A glutamate near the end of a helix is the landmark of this site, and the starting antibody surrounds it with arginines and a tyrosine. It belongs to the target, a bacterial NIPSNAP family protein. Every structure here is a model, and every effect on binding comes from a calculation rather than an experiment.

Target sequence: MITCVIEYDIDPFQIQEFTRYAQAWPTIIERCGGDLTGYYVPHEGATTHGLALINFPSLAAYEQYRQALRQDPDAQKNIEFSRQTRCIRKECRSFLRRV

Starting antibody Fv: VH: DVQLQESGPSLVKPSQTLSLTCSVTGDSISRGLWSWIRKFPGNRLEYMGYVNINGRTRYNPSLKSRISITRDTSKNQYYLDLNSVTTEDTATYYCANDPRGYWGQGTLVTVSA VL: DIVLTQSPATLSVTPGNSVSLSCRASQSIYVALHWYQQKSHESPRLLIKYADDLLSGIPSRFRGRGRGTRFRLSINSVETEDFGMYFCQQTAQRISTFGGGTKLEIK

The two are predicted to dock like this:
Amino acid sequence: MITCVIEYDIDPFQIQEFTRYAQAWPTIIERCGGDLTGYYVPHEGATTHGLALINFPSLAAYEQYRQALRQDPDAQKNIEFSRQTRCIRKECRSFLRRV
Amino acid sequence: DVQLQESGPSLVKPSQTLSLTCSVTGDSISRGLWSWIRKFPGNRLEYMGYVNINGRTRYNPSLKSRISITRDTSKNQYYLDLNSVTTEDTATYYCANDPRGYWGQGTLVTVSA
Amino acid sequence: DIVLTQSPATLSVTPGNSVSLSCRASQSIYVALHWYQQKSHESPRLLIKYADDLLSGIPSRFRGRGRGTRFRLSINSVETEDFGMYFCQQTAQRISTFGGGTKLEIK
Repeated sequence: MITCVIEYDIDPFQIQEFTRYAQAWPTIIERCGGDLTGYYVPHEGATTHGLALINFPSLAAYEQYRQALRQDPDAQKNIEFSRQTRCIRKECRSFLRRV
Repeated sequence: DVQLQESGPSLVKPSQTLSLTCSVTGDSISRGLWSWIRKFPGNRLEYMGYVNINGRTRYNPSLKSRISITRDTSKNQYYLDLNSVTTEDTATYYCANDPRGYWGQGTLVTVSA
Repeated sequence: DIVLTQSPATLSVTPGNSVSLSCRASQSIYVALHWYQQKSHESPRLLIKYADDLLSGIPSRFRGRGRGTRFRLSINSVETEDFGMYFCQQTAQRISTFGGGTKLEIK
């Protein structure tokens, strides 16, 4: 089992837009094969840091998940929303193994 | 076009297992999210659970110990088993696909001695 | 669980008039609310996704609005085929819930 860790640098003037973006993902991720641990927006401390943790049984399952997202209309609409609002300044993905 | 069709018994006795089949045509059940939903007398809808692309299931906590959803991708079918039924399980049962909003016609299952 | 409360339970209307149906969530679901129509002896039909996104093939007289905990479905100039039950559904949780429904009937 692996975890896809997504770290976001969020535009501080677009936190509400990022929150909308994040809140659209849980159902979409689940139906496309991801096991979402959580999607997190800033609360206290670092005011522009977001985090998402999504589990997969393998990298092959992650690639199937990416293919399903490309074909999912709600996923594509949400991605377009993030592009139009520019709420995400930077996004980094890491693939980690739990010990 | 995607079509879903429920099949199974219309009458089940209390304490038995209710078993239903959803047959899907027009798309593969190896993609998306495939659900069971029931409508009680009086028009109350209850989401029972689903199976997703990876074969993962999630169940309504109110049904957790009694419900099982399985699939056979080679037959393009998925299944509902509900154990230890009572008359309160009398409902119209629907299979459904998310996100496209396709539902089967529904099948009435009556639980009666 | 997130409870959805629909009001009114029954709404009587003369065709040609406009109506608005309410769905209230017990906690914020942002825009993760969907509207269904169900006519007698038919399966539910999805009308609107994510509060205001009208599905292809659904007449433009249907409109959704809302965010957070308060949502409305409007039907401008109700037609005779619009009578039936209307349900809201939330998908903010993995296991969704439905409202109790509003019956739209001829006055």

Numbering runs sequentially along each chain, with no antibody scheme, and binder residues are labeled heavy or light. The glutamate is target E30. Along with nearby target D35, it forms salt bridges to heavy R56, heavy R58 and light R94. The same helix presents target R20, Q23 and T27 to the light chain and R31 to the heavy chain. On another helix, target D74 meets light K49 and light Y50.

Each mutant is compared with the parent sequence, the best design up to that point.

Under heavy G32P, in CDR-H1, predicted affinity falls sharply. The glycine only grazes target R31, and with proline there is no reliable model of the complex. Proline restricts the backbone, so the loop may need a shape that glycine permits. The substitution is discarded.

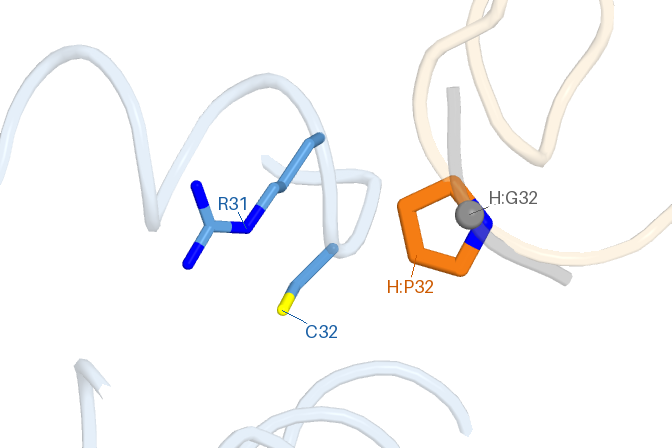
Heavy G32P near target R31 and C32, with the old side chain in gray, the new one in orange and target residues in blue. Only one of the repeated predictions is pictured each time, with dashes for its possible hydrogen bonds; a bond that most other predictions lack is treated as absent in the text.

The modeling suggests that heavy G32N, light Y30R and light D53S together loosen binding. In the parent, light Y30 (CDR-L1) rests against target R20 and Q23, and light D53 (CDR-L2) pairs with target K77. The mutant cannot be placed with confidence. Lost backbone freedom, an arginine facing an arginine and a missing salt bridge are all plausible causes. None of the three is kept.

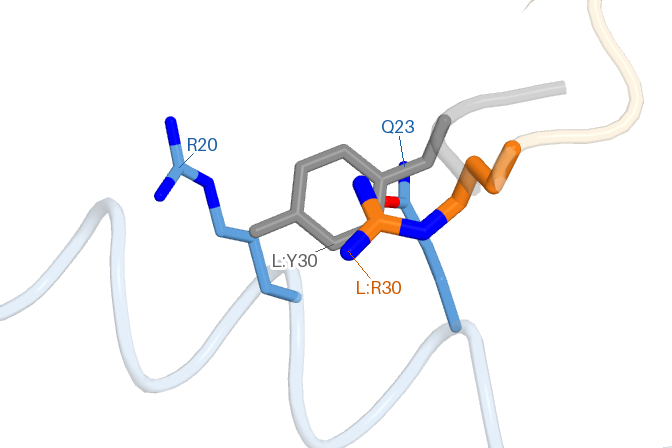
Light Y30R with target R20 and Q23.

Next is light A32V, in CDR-L1, and predicted binding holds about level. The alanine has no lasting contact, whereas valine reaches target A24, and light R94 also settles against target P26 and E30. The added contact brings no clear benefit, and the parent stays.

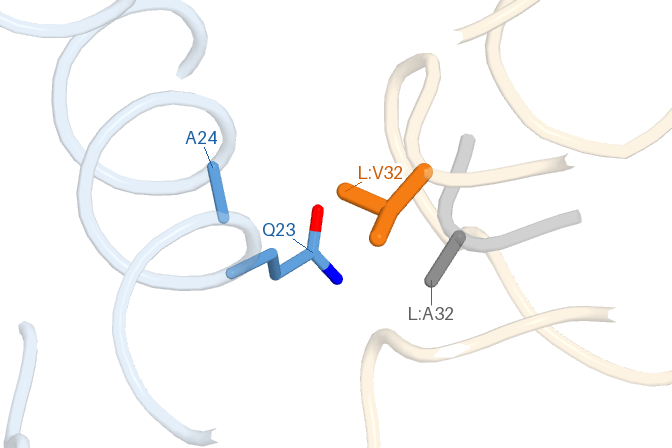
Light A32V with target Q23 and A24.

Under light Y30S, A32V and R94K, predicted affinity rises. The serine still touches target R20 and adds a backbone hydrogen bond to target Q23, as does light S28. The valine lies against target Q23 and A24, and light V31 reaches target R20. In CDR-L3, the lysine keeps the arginine's salt bridges and its hydrogen bond to the target L36 backbone, while nestling against target E30 and L36. Removing the bulky tyrosine may let CDR-L1 sit closer to the helix, but no single substitution can be credited. All three enter the parent sequence.

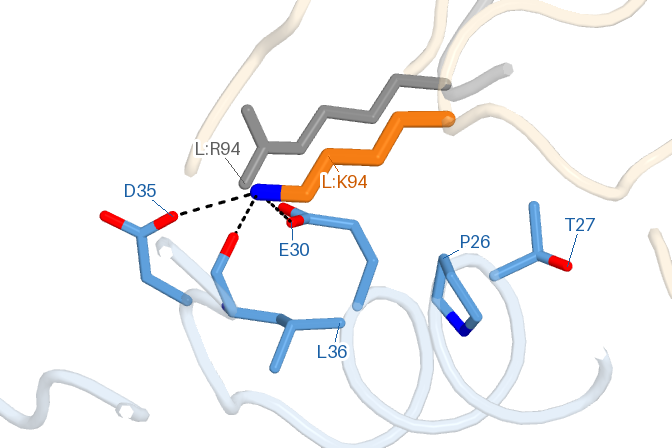
Light R94K with target P26, T27, E30, D35 and L36.

The modeled complex suggests that light V32N weakens binding. Asparagine trades the valine's packing against target Q23 and A24 for a hydrogen bond to the Q23 backbone. Light S28 loses its own bond to that residue, and light R67 comes near the like charge of target R20. A nonpolar side chain seems to seat this loop better, and valine stays.

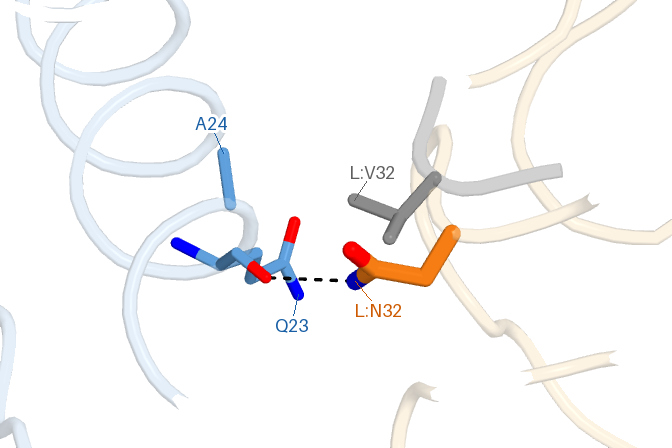
Light V32N with target Q23 and A24.

For heavy N54G, in CDR-H2, predicted binding is essentially unchanged. The asparagine touches target G33 and hydrogen-bonds to its backbone, while glycine makes no persistent contact. That bond evidently adds little, perhaps because water serves as well. The parent is retained.

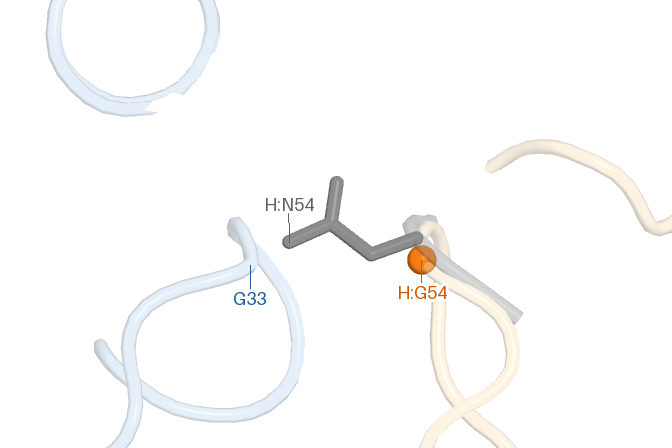
Heavy N54G with target G33.

Under heavy P99R, in CDR-H3, computed affinity drops steeply. The proline leans on target R31, and the arginine mutant yields no trustworthy pose. A long, positive side chain may crowd or repel that target arginine. It is not adopted.

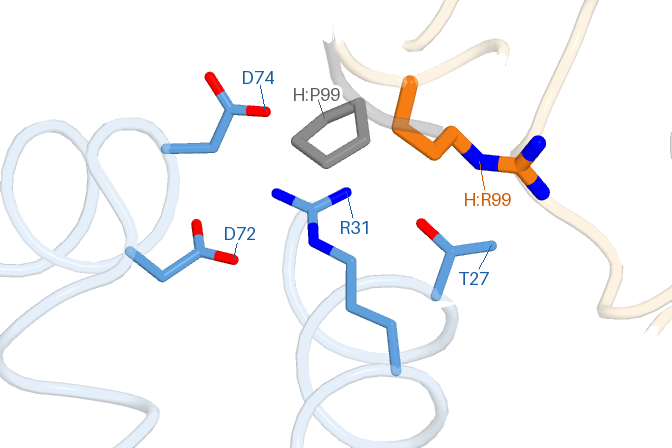
Heavy P99R with target T27, R31, D72 and D74.

The modeled complex suggests that heavy P99G tightens binding. Glycine gives up the proline's packing and only brushes target R31 and D74, while heavy R56 gains a hydrogen bond to the target G33 backbone. The local contacts do not explain the gain. Considered beside the arginine result, it hints that this position benefits from little bulk or a freer backbone. Glycine joins the parent sequence.

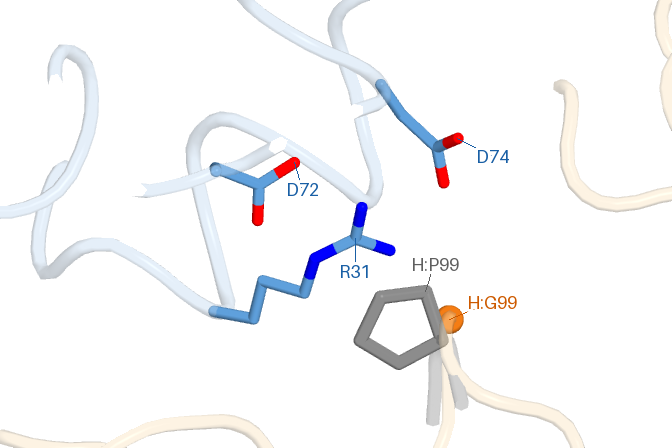
Heavy P99G with target R31, D72 and D74.

With heavy L33V, in CDR-H1, predicted binding becomes much worse. Leucine lies against both target E30 and R31, but the shorter valine reaches only R31. Hydrogen bonds from heavy R56 to target G33 and from light S30 to target Q23 also disappear. Leucine probably fills a space along the nonpolar stems of the two charged side chains, and it stays.

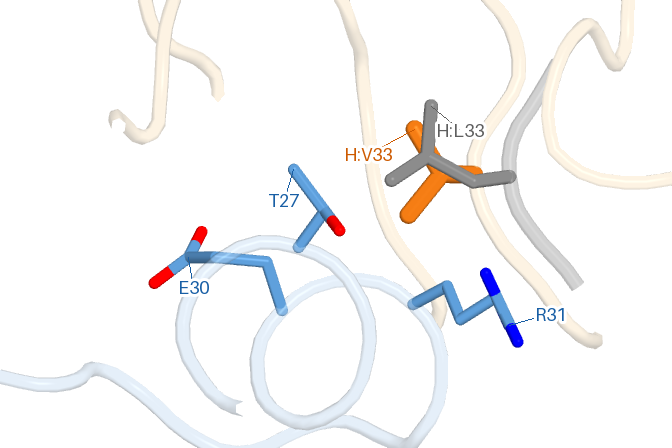
Heavy L33V with target T27, E30 and R31.

Under light K49S, a framework substitution beside CDR-L2, predicted affinity declines. The lysine forms a salt bridge with target D74, whereas the short, neutral serine loses touch with the target. Light S30 also loses its hydrogen bonds to target Q23. The missing charge pair is the likeliest cause, and lysine is kept.

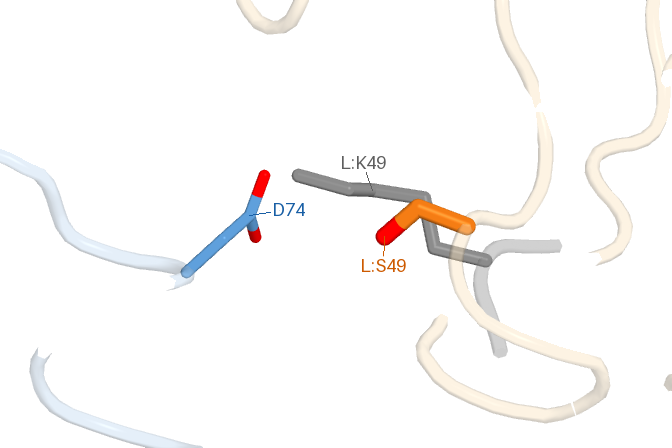
Light K49S with target D74.

The modeling suggests that light I29Q, in CDR-L1, loosens binding. Isoleucine only skims target Q23 and glutamine makes no stable contact, yet light S28 loses its bond to target Q23 and light S30 leaves target R20. A hydrophobic residue here commonly anchors the loop from within, so the damage may be indirect. The parent stands.

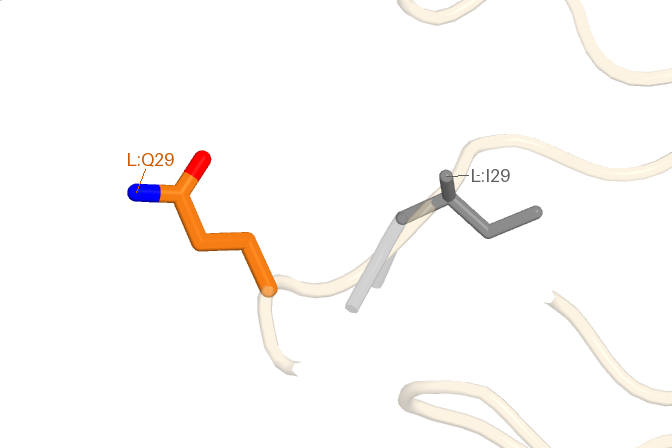
Light I29Q, with the old binder laid onto the new pose and no target residue close enough to draw.

Heavy R56D, heavy D98P and light I29V come together, and predicted binding worsens greatly. In CDR-H2, heavy R56 pairs with target E30, bonds to the G33 backbone and lies against D35, and aspartate does none of this. Heavy D98 (CDR-H3), only just touching target R31 in this parent, loses that contact as proline. Light V29 skims target Q23 as isoleucine does. Placing an acid near two target acids is the obvious suspect, although it is not tested alone. All three are dropped.

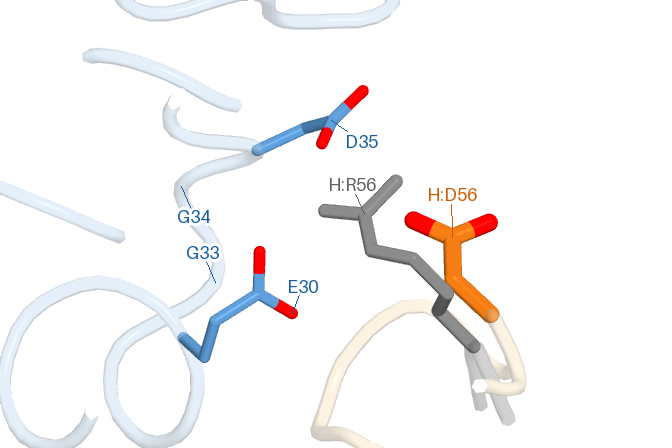
Heavy R56D with target E30, G33, G34 and D35.

Under light K49N, computed affinity moves downward. Asparagine hydrogen-bonds to target D74, but the salt bridge is gone, as is a bond from light S30 to target Q23. Since serine also falls short, the position appears to need lysine's charge or reach, and lysine remains.

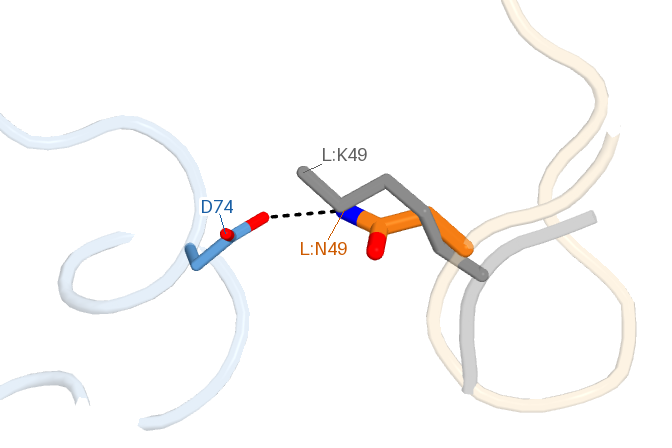
Light K49N with target D74.

The modeled complex suggests that light A92R, in CDR-L3, weakens binding. Alanine lightly touches target Q23 and P26. Arginine presses against Q23, and light D53 gains contact with target K77, but light S28 and S30 lose their holds on target Q23 and R20, respectively. The large side chain may displace CDR-L1, and it is rejected.

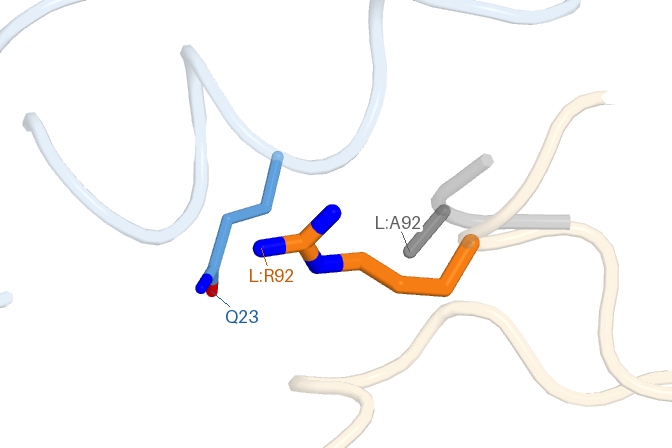
Light A92R with target Q23.

For heavy L33I, predicted binding is far poorer. Like valine, isoleucine keeps target R31 but loses E30, and a new contact between heavy I53 and target G33 does not compensate. Isoleucine is the same size as leucine, so shape probably matters: both replacements branch at the beta carbon, while leucine carries its bulk farther out. Leucine stays.

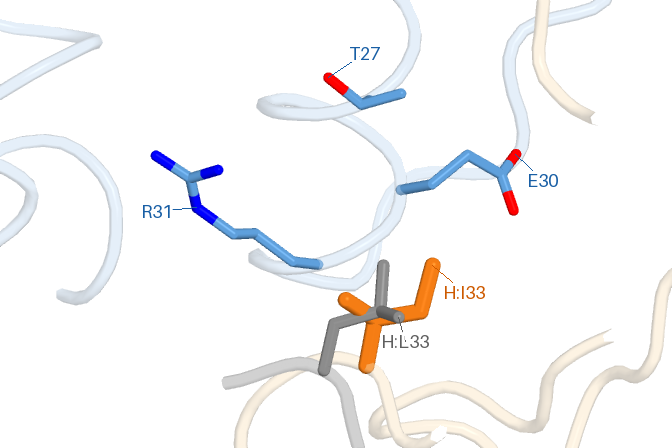
Heavy L33I with target T27, E30 and R31.

Under light V31D, in CDR-L1, predicted affinity moves upward. Valine simply rests against target R20, while aspartate keeps that contact and adds a salt bridge, the likely source of the gain. The bond from heavy R56 to target G33 disappears here, as it does in several poorer mutants, so its loss is a weak explanation for their results. Aspartate enters the parent sequence.

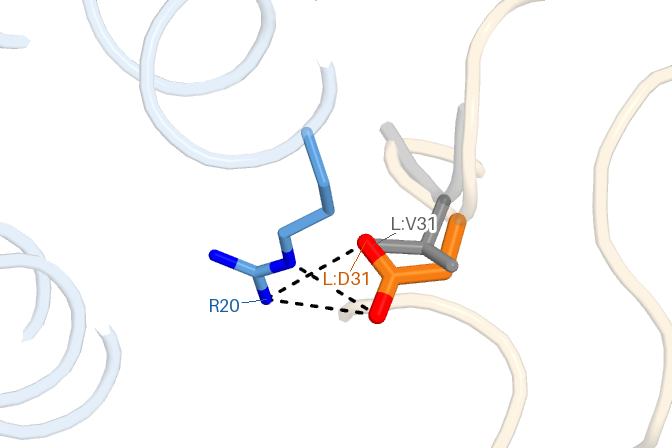
Light V31D with target R20.

The modeling suggests that heavy I53A, N54Y and R100P together leave binding about the same. In CDR-H2, alanine gives up the isoleucine's contact with target C32, while tyrosine lies against target G33 and A61 and hydrogen-bonds to Q64 and the A61 backbone. Heavy position 100, in CDR-H3, stays clear of the target either way. Heavy G32 gains a backbone bond to target R31, but heavy N52 and R58 lose polar contacts with target E30, and light K94 loses its bridge to target D35. Gains and losses may cancel, and the parent is unchanged.

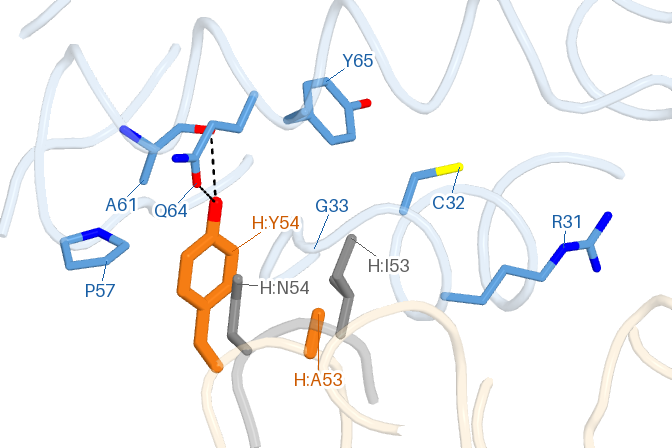
Heavy N54Y and I53A with target R31, C32, G33, P57, A61, Q64 and Y65.

With heavy Y50H, light V32A and light A92G, predicted binding worsens. In CDR-H2, histidine preserves the tyrosine's hydrogen bond and packing with target E30, and light G92 grazes the target much as alanine does. Light A32, however, loses the valine's snug fit against target Q23 and A24. Light K94 also loses its bridge to target E30, and light R67 approaches target R20. Losing valine may contribute, but the effects cannot be separated, and none of the three is kept.

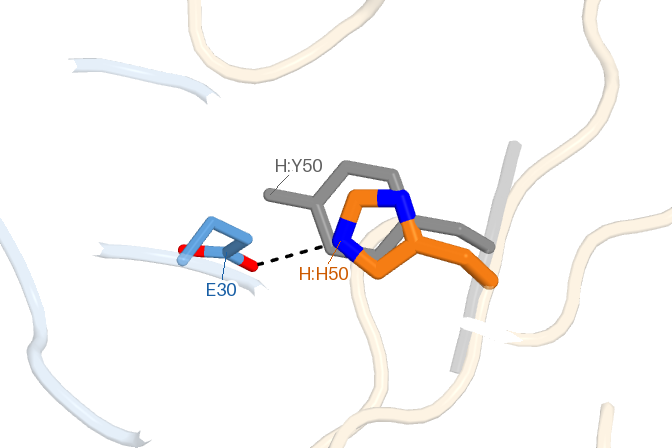
Heavy Y50H with target E30.

The best design overall carries heavy P99G and light Y30S, V31D, A32V and R94K. Its interface is modeled with confidence, and it is predicted to bind far better than the starting antibody.

Final sequence: VH: DVQLQESGPSLVKPSQTLSLTCSVTGDSISRGLWSWIRKFPGNRLEYMGYVNINGRTRYNPSLKSRISITRDTSKNQYYLDLNSVTTEDTATYYCANDGRGYWGQGTLVTVSA VL: DIVLTQSPATLSVTPGNSVSLSCRASQSISDVLHWYQQKSHESPRLLIKYADDLLSGIPSRFRGRGRGTRFRLSINSVETEDFGMYFCQQTAQKISTFGGGTKLEIK

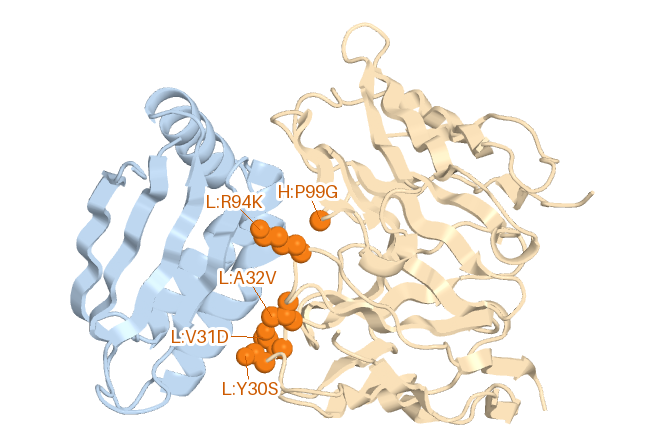
The whole final complex, with the target in pale blue, the binder in pale orange and side chains that differ from the start as orange spheres.

For this target, the predictions favor matching charges across the site. Target E30 and D35 take the positive side chains of heavy R56, R58 and light K94, with heavy Y50 and N52 also hydrogen-bonding to E30. Target D74 prefers lysine at light 49 over a neutral polar residue, and target R20 prefers aspartate to valine at light 31.

Between these charges, the predictions favor close fit. Leucine at heavy 33 covers target E30 and R31, and glycine suits heavy 32 and 99. Along target Q23 and A24, the preferred CDR-L1 combines serine at light 30 with valine at light 32, apparently supported by isoleucine at light 29. Heavy 54 is tolerant.

The predictions argue against beta-branched residues at heavy 33, proline at heavy 32, arginine at heavy 99 or light 92, polar replacements at light 29 or 32, and probably an acid facing target E30 and D35.